# Fitting a minibinder to the helices of MbtN

How can a small protein grip a surface where greasy side chains and exposed backbone lie among charged arginines? That is the problem at this site on MbtN, an acyl-[acyl-carrier-protein] dehydrogenase from Mycolicibacterium. All structures here are computed, and every effect on binding comes from calculation rather than experiment.

Target: MGAADHLVARAGTGLAAISWGLAHERMSIAGQVASSCQRVLGVTHARMLARRQFGSTLFEHQALRMRMADLQARVDLLRHGLDGIAAAGRLDLRAAAAVKVTAARLGEEVLSECMHLFGGSGYLVDETPLGRWWRDMKLARVGGGTDEVLWELVAAGMKPDVDGYAEMVRDAAR

Starting binder, with three helices and 81 residues: MSEEEVRERLREIAERLEEIAERAEADPSEEGNREAYREVLRLLFEMWDVVVSYRGWSPSFPEADALEKNRLAALLALRAR

Each design makes swaps in the best binder so far, called the reference, and is compared with it.

## Helix 2 across the site

Q: What happens with R to P at position 38, D to N at 49 and R to Q at 71? R38 hydrogen-bonds to target A87's backbone, D49 engages target S35 and R79, and R71 hydrogen-bonds to target H24.

A: Predicted affinity falls sharply, and no reliable pose emerges. Proline may disrupt the helix, and asparagine cannot keep the salt bridge to target R79.

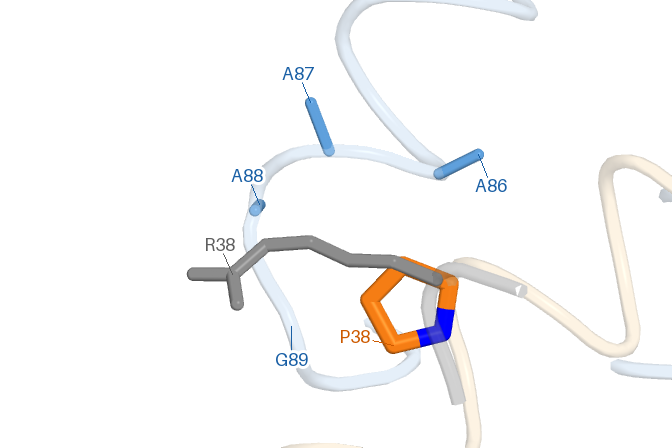
R to P at position 38 beside target A87 and G89, with the old side chain gray, the new orange and the target blue. The close-ups each come from a single predicted structure, whose polar contacts are dashed; the text goes by what most predictions agree on, which may be fewer bonds.

Q: What about Y to E at position 37, R to Q at 42 and F to Y at 45? Y37 lies against target G89, R90 and L91, R42 grazes target A87, and F45 meets target G31 and L82.

A: This is predicted to be strongly deleterious, leaving the binder's placement uncertain. Added polarity at two packing positions is a plausible cause.

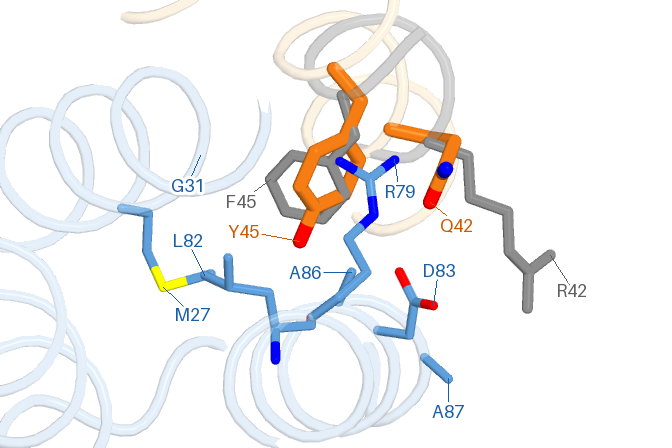
F to Y at position 45 and R to Q at 42, near target G31, L82 and A87.

Q: How do F to L at position 45 and V to M at 52 fare? F45 contacts target G31 and L82, while V52 contacts target S35, S36 and R39.

A: Predicted affinity rises, making this the reference. L45 keeps target L82, and both M52 and Y54 gain backbone hydrogen bonds with target R39. The smaller leucine and flexible methionine may seat the helix better, though neither is tested alone.

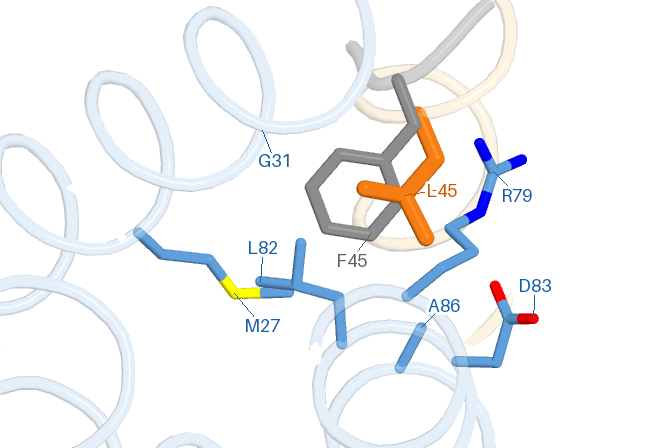
F to L at position 45, near target M27, G31 and L82.

## The loop and flanking helices

Q: What follows from G to D at position 56, L to A at 75 and L to F at 78? G56 makes a backbone hydrogen bond with target R39, and neither leucine now has a consistent partner.

A: The trio is predicted to be beneficial and is carried forward. D56 only brushes target R39, but A75 meets target V8, and F78 meets target A16, A17 and W20. The added nonpolar packing may explain the gain.

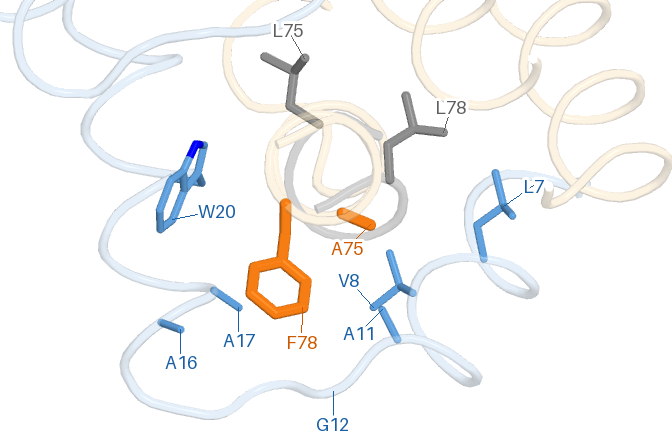
L to F at position 78 and L to A at 75 near target V8 and W20, with the old binder overlaid on the new pose.

Q: What of L to F at position 45, W to Y at 57 and S to G at 60? L45 touches target M27 and L82, W57 spans target R39, V40, V43, P129 and W133, and S60 has no regular contact.

A: Predicted affinity drops steeply, with no dependable pose. Crowding at 45 or a looser loop could contribute.

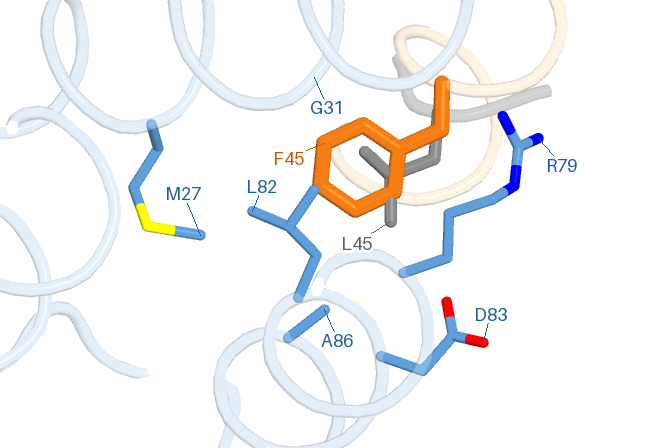
L to F at position 45, beside target M27 and L82.

Q: How about E to L at position 25, R to L at 42 and R to K at 55? E25 hydrogen-bonds to target H6 and forms a salt bridge with target R10. R42 skims target A86, and R55 has a backbone hydrogen bond with target R39.

A: The swaps are predicted to be highly deleterious. L25 contacts target A3, H6 and L7, L42 meets target A86, and K55 hardly reaches target R39. The new packing apparently cannot offset the lost polar bonds, including that between binder R38 and target A87.

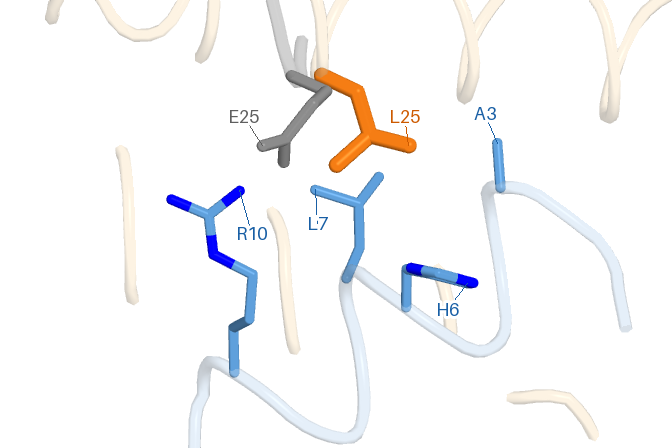
E to L at position 25, near target H6, L7 and R10.

Q: What do L to M at position 44, R to T at 71 and L to H at 72 do? L44 rests on target M27 and S28, R71 on target V8, and L72 on target L7.

A: They are predicted to be roughly neutral, so the reference stays. In a shifted pose, M44 adds target H24, T71 hydrogen-bonds to it, and H72 bonds to target G21's backbone. Losses elsewhere, including binder E25's salt bridge, may cancel these gains.

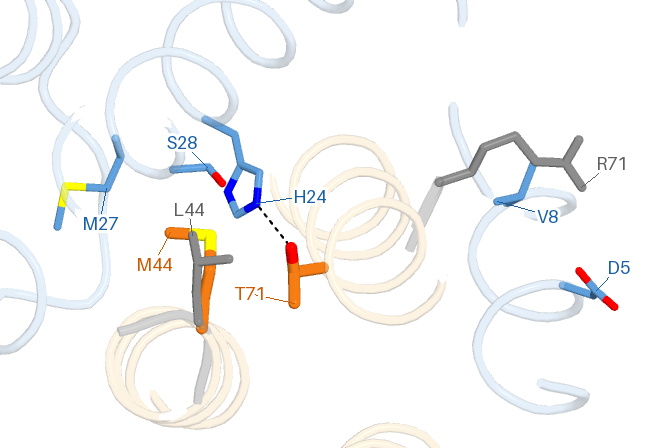
L to M at position 44 and R to T at 71, near target V8, H24 and S28.

## Binder positions 45 and 57

Q: What if L to F at position 45 and W to Y at 57 come without the loop glycine? L45 adjoins target M27 and L82, and W57 covers the patch around target W133.

A: Predicted affinity again falls far. F45 adds target G31, while Y57 keeps target W133 and makes a backbone hydrogen bond with target R132. Binder W48 loses a hydrogen bond to target S28, suggesting that helix 2 sits less well.

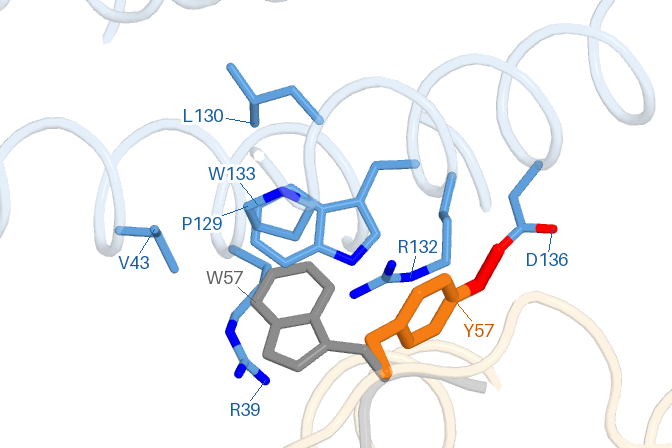
W to Y at position 57, near target R132 and W133.

Q: And L to F at position 45 with N to S at 33? L45 has the same partners, and N33 has no lasting target contact.

A: This too is predicted to be very deleterious. S33 stays unengaged and F45 reaches target G31, but the pose shifts and binder Y37 loses target H24. Phenylalanine's bulk is the likeliest explanation, since F45 recurs in these setbacks.

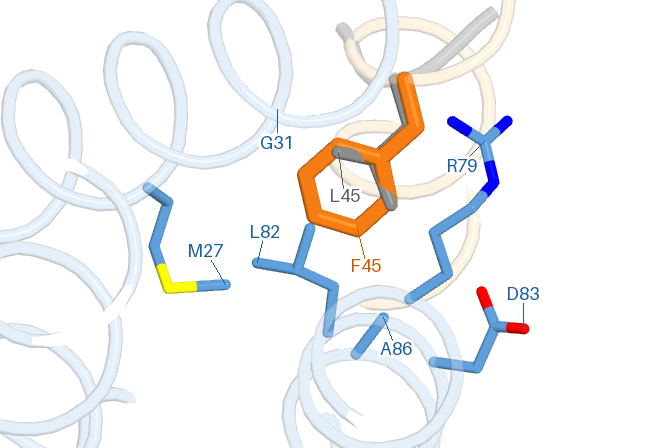
L to F at position 45, among target M27, G31 and L82.

Q: What comes of N to S at position 33, W to Y at 57 and R to L at 71? N33 lacks a partner, W57 covers the target's W133 patch, and R71 touches target V8.

A: Predicted affinity rises, and this becomes the reference. The pose shifts, with Y57 lying against target R132 and W133 and hydrogen-bonding to target D136. That bond may help, though S33 and L71 could matter without steady contacts of their own. Suspicion of F45 in the earlier designs grows.

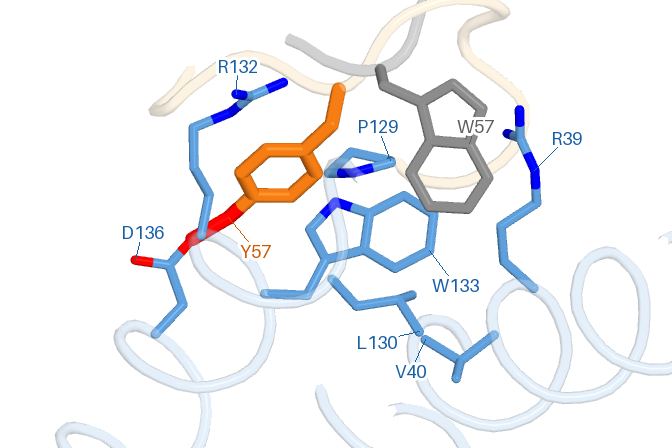
W to Y at position 57, beside target R132, W133 and D136.

## The central face and its edges

Q: What is the effect of L to K at position 44, W to N at 48 and D to G at 49? L44 touches target S28, W48 hydrogen-bonds to that serine and covers target G31 and Q32, and D49 bonds to target S35 and R79.

A: Predicted affinity plunges, and no convincing pose remains. Stripping packing and polar bonds together probably leaves helix 2 little to hold.

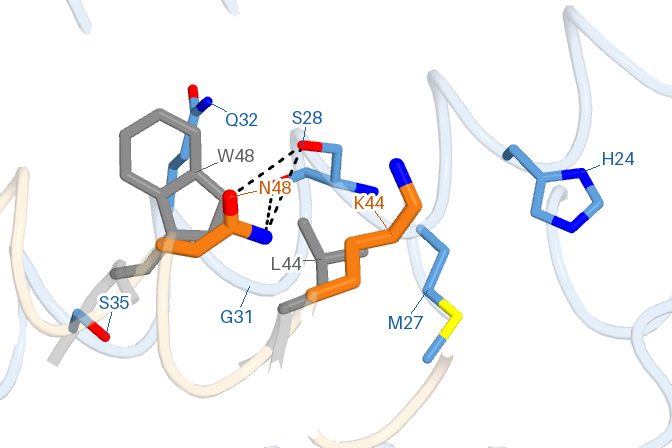
W to N at position 48 and L to K at 44, near target S28, G31 and Q32.

Q: Where do L to G at position 41, D to S at 49 and L to A at 76 lead? L41 contacts target A86, D49 pairs with target S35 and R79, and L76 meets target W20, G21 and H24.

A: The set is predicted to be severely deleterious, with no trustworthy placement. All three side chains shrink, probably sacrificing packing and the salt bridge, and glycine may weaken the helix.

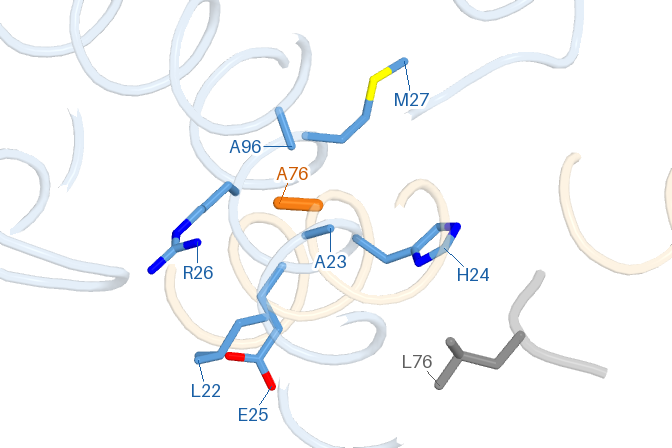
L to A at position 76, overlaid on the reference pose near target A23, H24 and M27.

Q: Do Y to W at position 54 and R to Q at 55 matter? Both old residues make backbone hydrogen bonds with target R39.

A: Predicted affinity is about unchanged, and the reference stands. Both replacements merely graze target R39, suggesting those bonds contribute little.

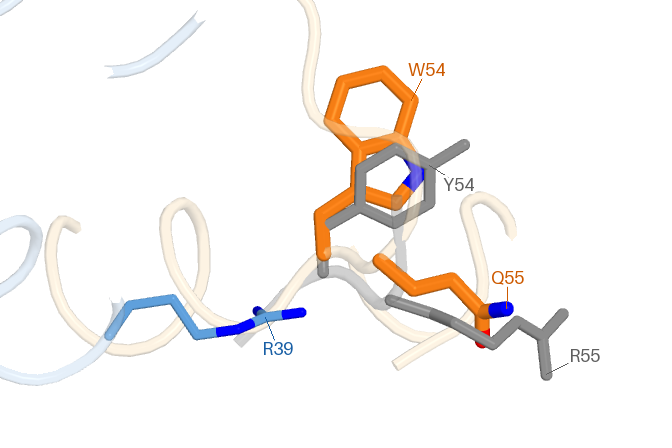
Y to W at position 54 and R to Q at 55, beside target R39.

Q: What about R to Q at position 34, M to K at 52 and S to D at 53? R34 sits near the like-charged target R90. M52 contacts target Q32, S35, S36 and R39, and S53 brushes that last arginine.

A: A large fall in affinity is predicted, with the pose unresolved. Lysine may be repelled by target R39, though its effect is not isolated.

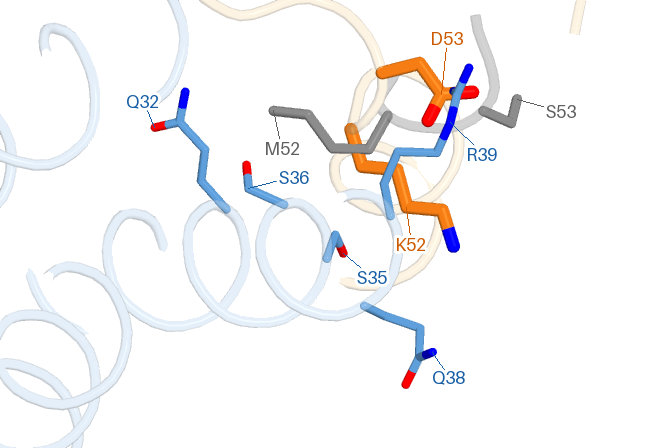
M to K at position 52 and S to D at 53, overlaid on the reference pose near target S35, S36 and R39.

Q: How do L to S at position 41, V to A at 50 and L to I at 72 compare? L41 touches target A86, V50 has no stable partner, and L72 meets target H24 and E25.

A: Predicted affinity falls, so the reference holds. S41 and I72 keep those neighbors and A50 gains none, so their contacts do not explain it. Elsewhere, binder L45 loses target M27, hinting at a subtle change in seating.

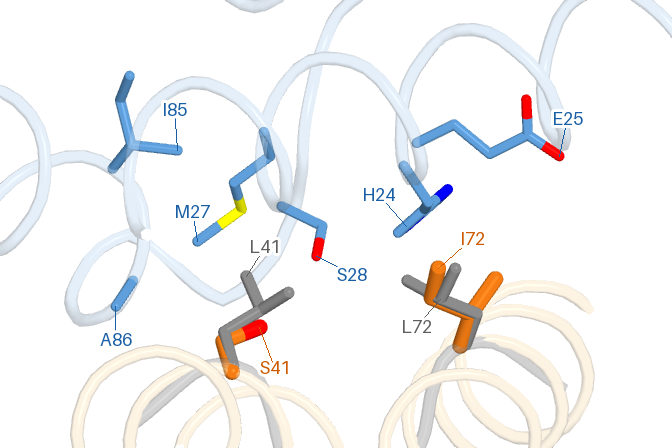
L to I at position 72 and L to S at 41, near target H24, E25 and A86.

## The whole interface

The best design is the reference that introduces Y57, with predicted affinity far above the start. It carries S33, L45, M52, D56, Y57, L71, A75 and F78.

Final binder: MSEEEVRERLREIAERLEEIAERAEADPSEEGSREAYREVLRLLLEMWDVVMSYRDYSPSFPEADALEKNLLAAALAFRAR

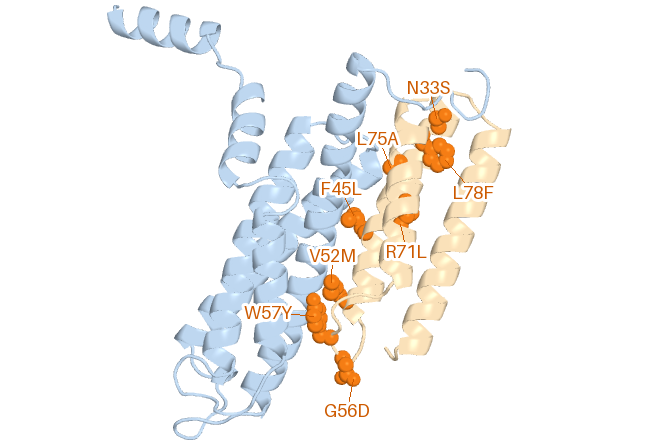
The final complex, with the target pale blue, the binder pale orange and changed side chains as orange spheres.

The predictions favor a largely nonpolar face on binder helix 2, with leucines at 41, 44 and 45 and methionine at 52. Within it sit two polar anchors: W48 hydrogen-bonding to target S28, and acidic D49 pairing with target S35 and R79. Around it, binder Y37 and Y57 offer rings and hydrogen bonds to target H24 and D136 respectively, while binder L72 and L76 cover the target helix around H24.

They disfavor an aromatic ring at 45, and combinations that put proline or glycine in helix 2, remove the charge at 49 or place lysine at 44 or 52. Because the swaps come in groups, each single-position preference remains an inference.